# Computational notebook: a nanobody against an HPF/RaiA family protein

The target is an HPF/RaiA family ribosome-associated protein from Actinomycetes.

Target sequence: MSGTEIGPTGTLEERLRLGVGFAAADRLRVLGALSALAPHLSGWEHDQVDLEVSLKDTGGTDQKVTLQAWLAGRAHLVATSHERDLDHALADVRKDLIRQIEGERSRREPRERRKTRKRTT

Starting nanobody (VHH), the first current lead: QVQLVESGGGLVQAGGSLRLSCAASGFTVSDKSAAWYRQAPGKEREWVAAIMGASGSIKYADSVKGRFTISRDNAKNTVYLQMNSLKPEDTAVYYCYVYDDEYYWGQGTQVTVSA

Predicted structure:
């Protein structure tokens, strides 16, 4: 041991924060649902990763789960899901974020033009 | 409506300091992800510094770590980038970015660092 402990699944557990809409009691459920992210974070050290998951309009018609990621050297990554089943929504954002991580190797700009017209004016 | 107004850019000698400001209106920045990006001529826009959502976790690009500091002043609803020990390679247009259900960008402010 060189005085630093770095666990392979420790980055997700250390760097995932629950945002608005999730309570502390939800932490194990959310970590479980997002666990497949962990191998895709191995290219970064713990302090190079920040993740936040939030839930808007819990139980309502506009319910949205948002998973945000800041990875050193990468643009801000955002995945959203409107699935009513929370576990399905968490799986959706997990899968979407993995796709973005694996596809964003040289891109430095944030994704901008996700122009969904789901809202009324 | 959401508005981001950037200020604080200018010409400075290498080794100097500048503080960039990004004043937000139409929402509070205290629980939103915010960042500074920069774009030098002929290059892609790159991420510089960020504050993660409600958690307030902060990250920097390796090229600016130890020299730049991002912060939020919730009372002024403003995001800052303090830039110290500036180098000519920091010359770029700096953009404020905030995610609040949509992606919002400021107009950009020029920073020029002379040798």
């Amino acid at each position: 041991m060189s005085g630093t402990e770095i666990g392979p699944t420790g980055t997700l557990e250390e760097r995932l924060r629950l945002g608005v809409g999730f309570a502390a009691a939800d932490r194990l459920r959310v970590l479980g649902a997002l666990s497949a992210l962990a191998p895709h974070l191995s290219g970064w050290e713990h302090d190079q990763v920040d993740l936040e998951v939030s839930l808007k309009d819990t139980g309502g018609t506009d319910q949205k789960v948002t998973l945000q990621a800041w990875l050193a050297g990468r643009a801000h990554l955002v995945a959203t899901s409107h699935e009513r089943d929370l576990d399905h929504a968490l799986a959706d954002v997990r899968k979407d974020l993995i796709r973005q991580i694996e596809g964003e190797r040289s891109r430095r700009e944030p994704r901008e033009r996700r122009k969904t017209r789901k809202r009324t004016t | 409506q959401v508005q981001l107004v950037e200020s604080g850019g200018g010409l400075v000698q290498a080794g100097g300091s500048l503080r960039l400001s990004c004043a937000a209106s139409g929402f509070t920045v205290s629980d939103k992800s915010a960042a500074w990006y920069r774009q030098a001529p002929g290059k892609e826009r790159e991420w510089v510094a960020a504050i993660m959502g409600a958690s307030g976790s902060i990250k920097y690009a390796d090229s600016v770590k130890g020299r730049f500091t991002i912060s939020r002043d919730n009372a002024k609803n403003t995001v800052y980038l303090q830039m110290n020990s500036l180098k000519p390679e920091d010359t770029a247009v700096y953009y404020c970015y905030v995610y609040d259900d949509e992606y919002y960008w400021g107009q950009g402010t020029q920073v020029t660092v002379s040798a």

Everything reported here is computational: a structure prediction model supplies the poses, and an interface score from it, not a laboratory assay, decides whether each mutation is called helpful or harmful.

## CDR2 and the strand around Asp50

The first mutant carries S57P, in CDR2. It comes out behind the starting design in the prediction, so the lead is unchanged. Ser57 hydrogen-bonds to the target's Asp50. Pro57 still touches Asp50 and adds contact with the target's Arg17, but the hydrogen bond is gone. The likely reason is that proline's nonpolar side chain cannot replace serine's polar one.

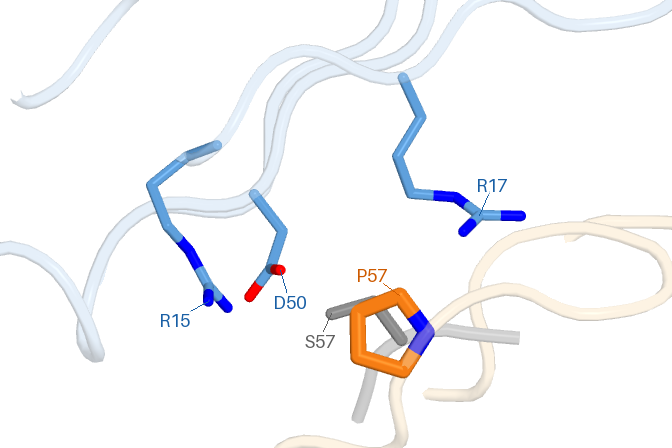
Close-up of S57P, with the old side chain in gray, the new one in orange and the target's Arg15, Arg17 and Asp50 in blue. Dashes in these pictures mark polar contacts in a single prediction; the text counts only contacts that most of the models share.

Next comes K59L, near the end of CDR2. This mutation is predicted to be advantageous, and the mutant becomes the current lead. Lys59 forms a salt bridge with the target's Asp50 and a hydrogen bond to the backbone of its Asp47, but sits close to the like-charged Arg15. Leu59 gives up those polar links and instead rests against the target's Gln48, Val49 and Trp70. Elsewhere, the binder's Lys65 gains a salt bridge with Asp47. A nonpolar side chain probably suits Val49 and Trp70 better than a charged one.

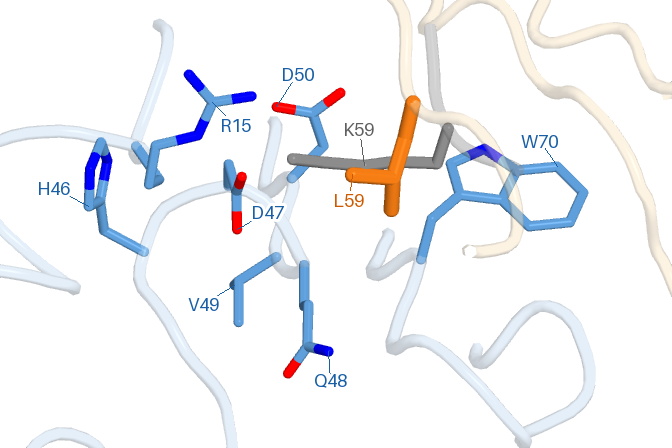
Close-up of K59L with the target's Arg15, His46, Asp47, Gln48, Val49, Asp50 and Trp70.

Position 57 is mutated again, this time as S57H on the new lead. The mutation is predicted to diminish binding, and the lead stays. His57 makes a hydrogen bond to the target's Arg17 and lies against both Arg17 and Asp50, yet it loses serine's hydrogen bond to Asp50. Proline loses that same bond, so the link to Asp50 may matter more than extra contact with Arg17.

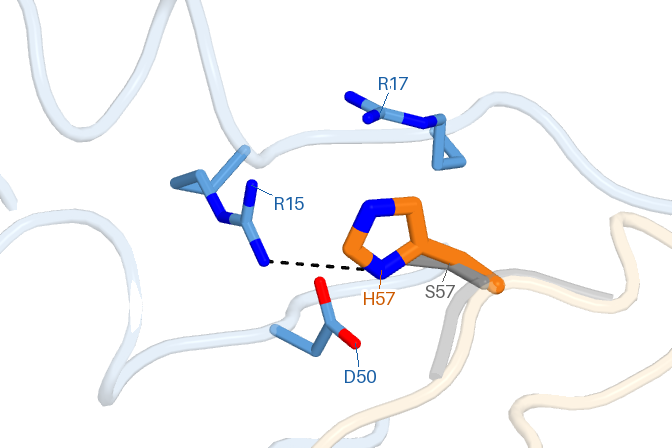
Close-up of S57H with the target's Arg15, Arg17 and Asp50.

M52F changes the middle of CDR2. It is predicted to be severely damaging and is not carried forward. In the current lead, Met52 touches a broad patch of the target: Asp50, Leu51, Glu52, Gln68, Ala69 and Trp70. The model cannot place Phe52 reliably, so there are no new contacts to compare. One possible reason is that a bulky, rigid ring fits this crowded patch less well than methionine's flexible chain.

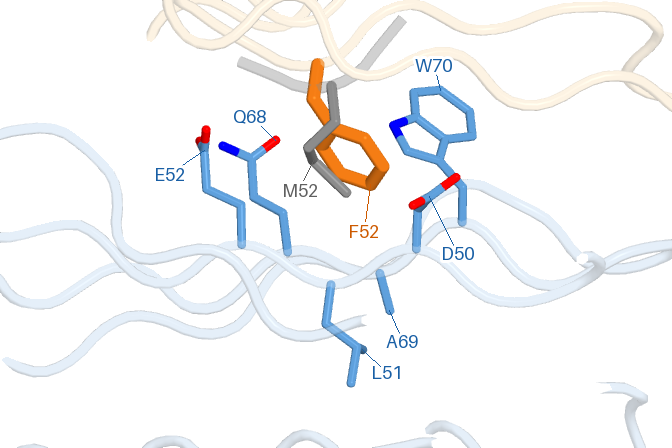
Close-up of M52F with the target's Asp50, Leu51, Glu52, Gln68, Ala69 and Trp70.

## Tyr97 in CDR3

In CDR3, the mutation is Y97V. The mutant comes out behind in the prediction, and the current lead holds. Tyr97 lies against the target's Trp70 and His76 and hydrogen-bonds to His76; Val97 keeps no steady contact. The binder's Tyr103 moves into contact with His76 and bonds to it, but Tyr37 loses its own links to Trp70 and the His76 backbone, and Lys65 loses its salt bridge with Asp47. Valine has neither tyrosine's ring nor its polar group, which probably explains much of the loss.

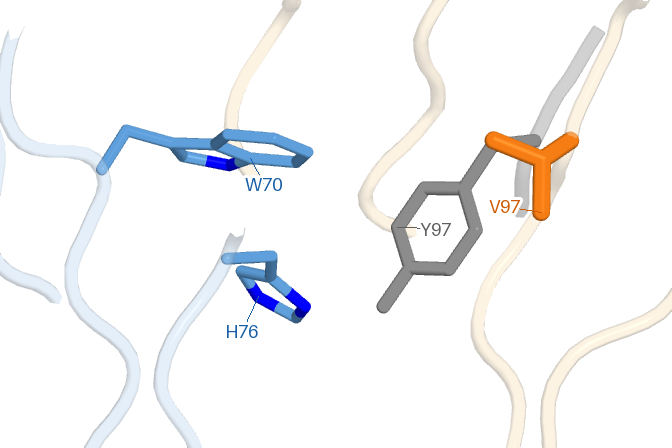
Close-up of Y97V with the target's Trp70 and His76.

The same position then receives a polar side chain, Y97Q. This too is predicted to be damaging, so Tyr97 remains in the lead. Gln97 has no steady target contact either. Tyr103 again reaches His76, while Tyr37 loses its hydrogen bond to the His76 backbone and Trp47 loses the target's Ala72. Since glutamine is polar but not aromatic, polarity alone seems not to be enough here.

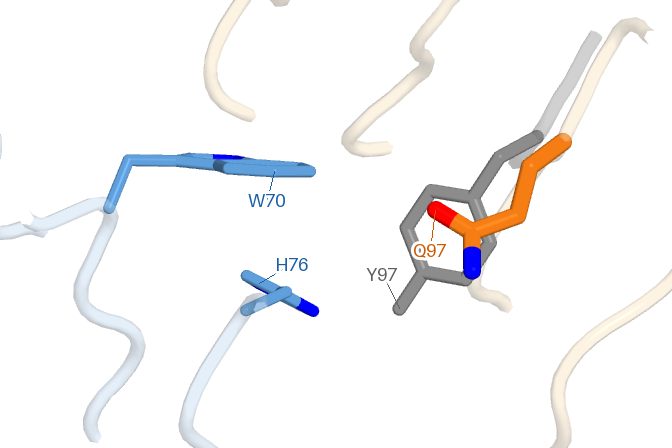
Close-up of Y97Q with the target's Trp70 and His76.

## CDR1 and CDR2 beside Trp70

A34L enlarges a small CDR1 residue. It is predicted to diminish binding strongly, and the mutant is set aside. Ala34 makes only marginal contact with the target's Trp70, and Leu34 makes no steady contact at all. The whole pose shifts: the binder's Ser33 gives up its hydrogen bond to Gln68 and leans on Trp70 instead, while Met52 loses Leu51 and Glu52. The added bulk may be what disturbs the neighboring residues.

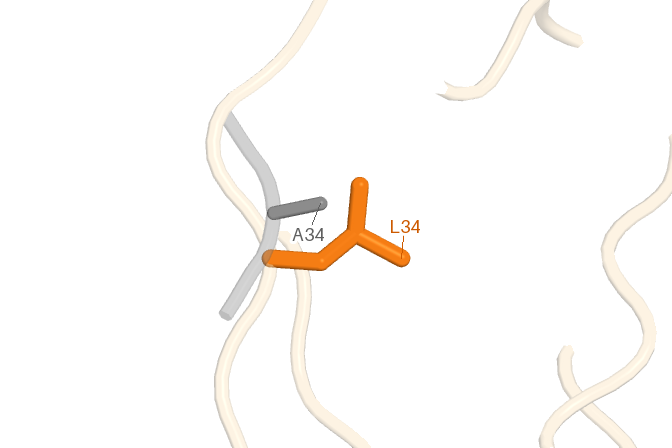
Close-up of A34L; no target residue is close enough to be drawn.

L59F returns to the end of CDR2. The mutation is predicted to be severely damaging, leaving Leu59 in the lead. Leu59 rests against the target's Gln48, Val49 and Trp70, whereas Phe59 has no dependable predicted position. Both side chains are nonpolar, so hydrophobicity alone does not decide the matter; the larger, rigid ring may simply fit poorly.

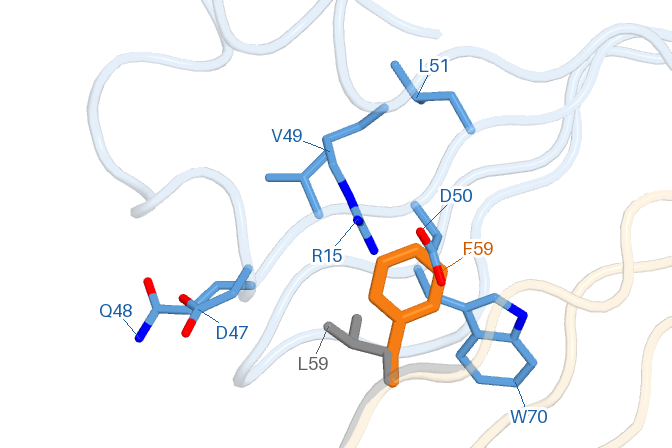
Close-up of L59F, the variant laid onto the earlier design's pose, with the target's Arg15, Asp47, Gln48, Val49, Asp50, Leu51 and Trp70.

A35G trims a CDR1 side chain away. This mutant falls far behind in the prediction, and Ala35 is kept. Ala35 sits against the target's Trp70, a contact glycine has no side chain to make. That may contribute, but losing one small contact does not obviously explain so large a drop, and the model offers no trustworthy placement for Gly35.

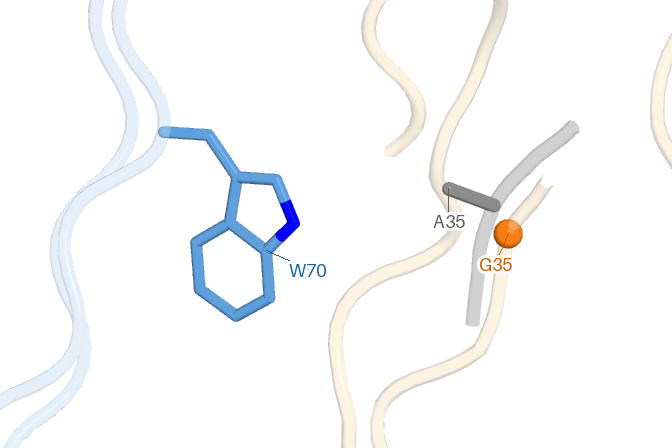
Close-up of A35G with the target's Trp70.

## The CDR2 turn and Glu52

The mutation A54P falls in the CDR2 turn. It is predicted to be highly unfavorable, and the lead does not change. Ala54 holds the target's Glu52 through a hydrogen bond made by its own backbone. The position of Pro54 is too uncertain to read, but proline's stiff backbone could well interfere with that bond.

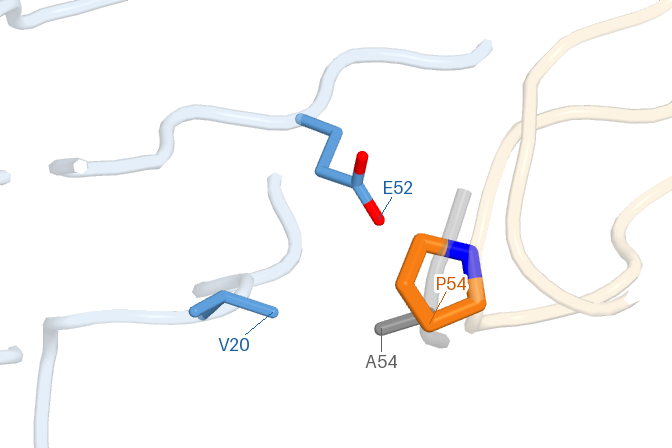
Close-up of A54P with the target's Val20 and Glu52.

One residue earlier, G53Y puts a large aromatic side chain in place of none. The mutant is predicted to bind much less well and is dropped. Gly53 only grazes the target's Glu52, and Tyr53 cannot be placed with confidence. So large an addition may not fit this tight part of the loop.

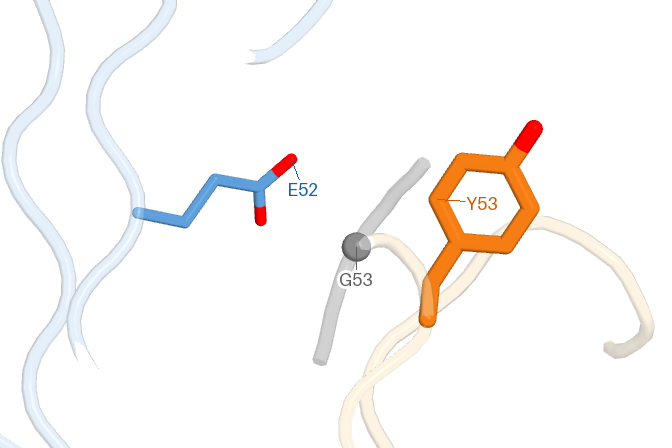
Close-up of G53Y with the target's Glu52.

A54G tests the smallest residue at position 54. The mutation is predicted to be damaging, so Ala54 stays. Gly54 remains near the target's Glu52 but loses the backbone hydrogen bond, and the binder's Leu59 loses its contact with Val49. Glycine's extra flexibility may make the bond harder to hold.

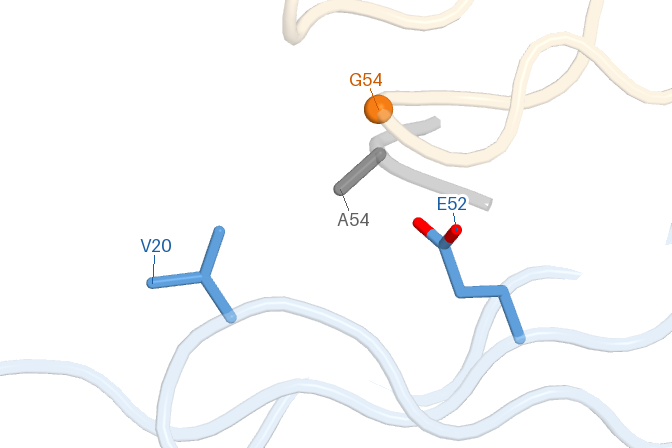
Close-up of A54G with the target's Val20 and Glu52.

## CDR3 and CDR1, from Lys56 to Gln68

Two CDR3 mutations arrive together, Y99P and D101E. The pair is predicted to be severely damaging, and neither is carried forward. Tyr99 lies against the target's Gln68, His76 and Val78, while Asp101 forms salt bridges with its Lys56 and Lys64. Neither new residue has a reliable position. Proline removes an aromatic ring, whereas glutamate keeps the negative charge on a longer chain; the test cannot tell which change does the harm.

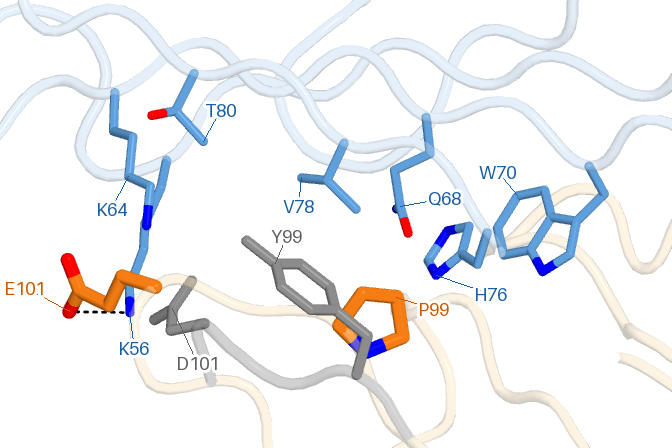
Close-up of Y99P and D101E with the target's Lys56, Lys64, Gln68, Trp70, His76, Val78 and Thr80.

S33H alters CDR1. It comes out far behind in the prediction, and the lead keeps Ser33. That serine hydrogen-bonds to the target's Gln68. Histidine is also polar, but it is much larger, and the model does not settle on a position for it; size is therefore a plausible problem.

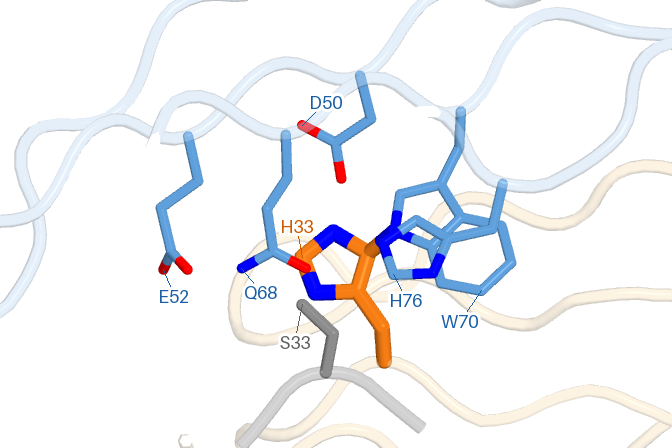
Close-up of S33H with the target's Asp50, Glu52, Gln68, Trp70 and His76.

## CDR2 from the turn to position 59

G53P revisits the turn. The mutant is predicted to be inferior to the current lead, which stands. Pro53 actually makes firmer contact with the target's Glu52 than Gly53 does, and the binder's Ser33 gains a hydrogen bond to Trp70, while Met52 loses Ala69. These contacts do not clearly explain the result.

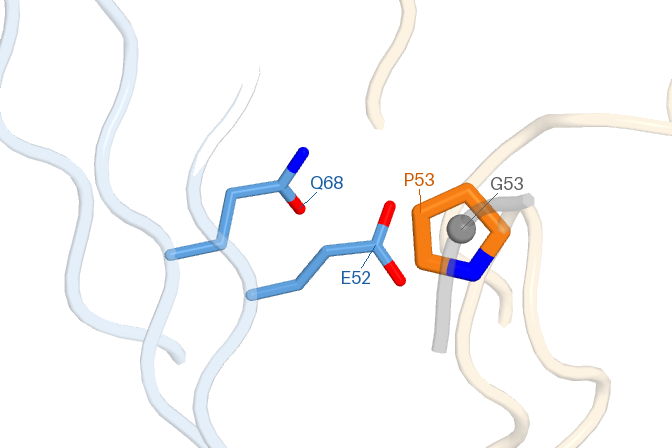
Close-up of G53P with the target's Glu52 and Gln68.

A50I enlarges a nonpolar residue at the start of CDR2. The mutation is predicted to boost binding, and this mutant becomes the current lead. Ala50 and Ile50 both lie against the target's Trp70, and the only listed loss is Met52's contact with Ala69. Isoleucine probably offers Trp70 a larger nonpolar surface.

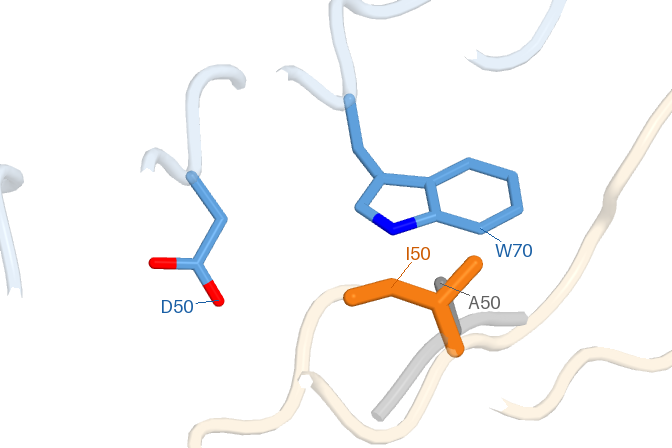
Close-up of A50I with the target's Asp50 and Trp70.

The following mutant combines L59Q in CDR2 with Y99I in CDR3. Together they are predicted to be severely damaging, so both are rejected. In the new lead, Leu59 touches the target's Asp47, Gln48, Val49, Asp50 and Trp70, and Tyr99 touches Gln68, His76 and Val78. Neither replacement is placed confidently. One mutation swaps a nonpolar side chain for a polar one and the other removes an aromatic ring, but their effects cannot be separated.

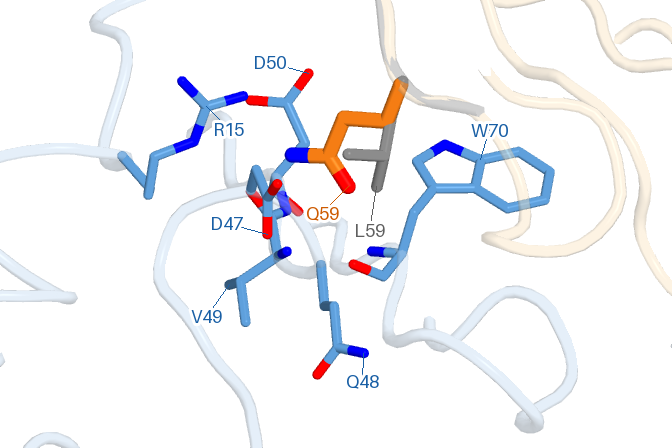
Close-up of L59Q from the double mutant, laid onto the earlier design's pose, with the target's Arg15, Asp47, Gln48, Val49, Asp50 and Trp70.

Another pair joins A34S in CDR1 to L59M in CDR2. The combination is predicted to be advantageous, and both mutations enter the lead. Met59 keeps leucine's contacts with the target's Gln48, Val49, Asp50 and Trp70 but drops Asp47. Ser34 comes marginally close to Trp70, and the binder's Trp47 loses Leu71. Methionine's flexible, nonpolar chain plausibly suits this site, though the contacts do not show how the gain divides between the two.

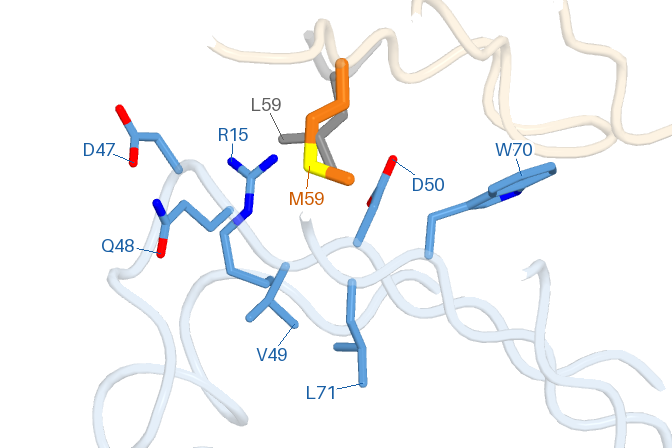
Close-up of L59M from the double mutant with the target's Arg15, Asp47, Gln48, Val49, Asp50, Trp70 and Leu71.

This mutant is the overall best. It differs from the starting design by A34S, A50I and K59M, and is predicted to be far better than it.

Final design: QVQLVESGGGLVQAGGSLRLSCAASGFTVSDKSSAWYRQAPGKEREWVAIIMGASGSIMYADSVKGRFTISRDNAKNTVYLQMNSLKPEDTAVYYCYVYDDEYYWGQGTQVTVSA

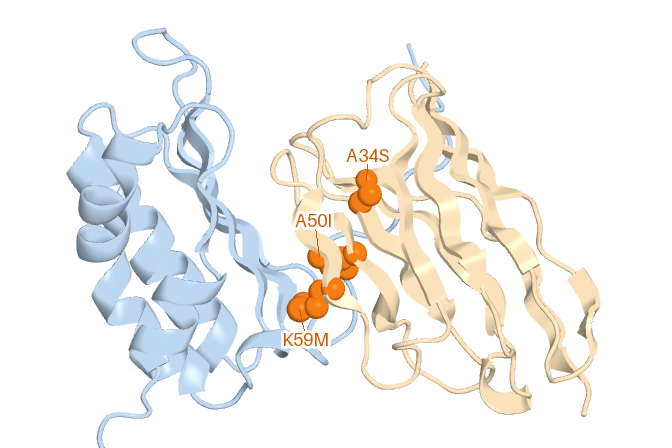
The whole final complex, with the target in pale blue, the binder in pale orange and the side chains that differ from the start as orange spheres.

## What this target wants from a binder

The predictions favor a binder built around the target's Trp70. Position 50 does better with isoleucine than with alanine. Position 59 favors a flexible, nonpolar side chain: leucine beats lysine, and methionine does well alongside A34S. Phenylalanine is strongly disfavored there, and glutamine appears only in a failed pair. Methionine is preferred to phenylalanine at position 52.

Around this core, the predictions favor precise polar contacts. Ser57 keeps its link to Asp50 better than proline or histidine does, and Ser33 should stay small and polar to reach Gln68. At position 54, alanine supports the backbone bond to Glu52 better than glycine or proline. Gly53 is best left alone, since both tyrosine and proline score worse. Ala35 should not be cut back to glycine, and position 34 should stay small, although the benefit of serine there is not isolated.

In CDR3, Tyr97 appears to need both its ring and its polar group to engage His76 and Trp70. Tyr99, beside His76 and Val78, and Asp101, paired with Lys56 and Lys64, look worth keeping, but they have been changed only in combination with other mutations, so that advice is tentative. What the predictions warn against most is added bulk in the tight parts of CDR1 and the CDR2 turn, and a rigid ring at position 52 or 59.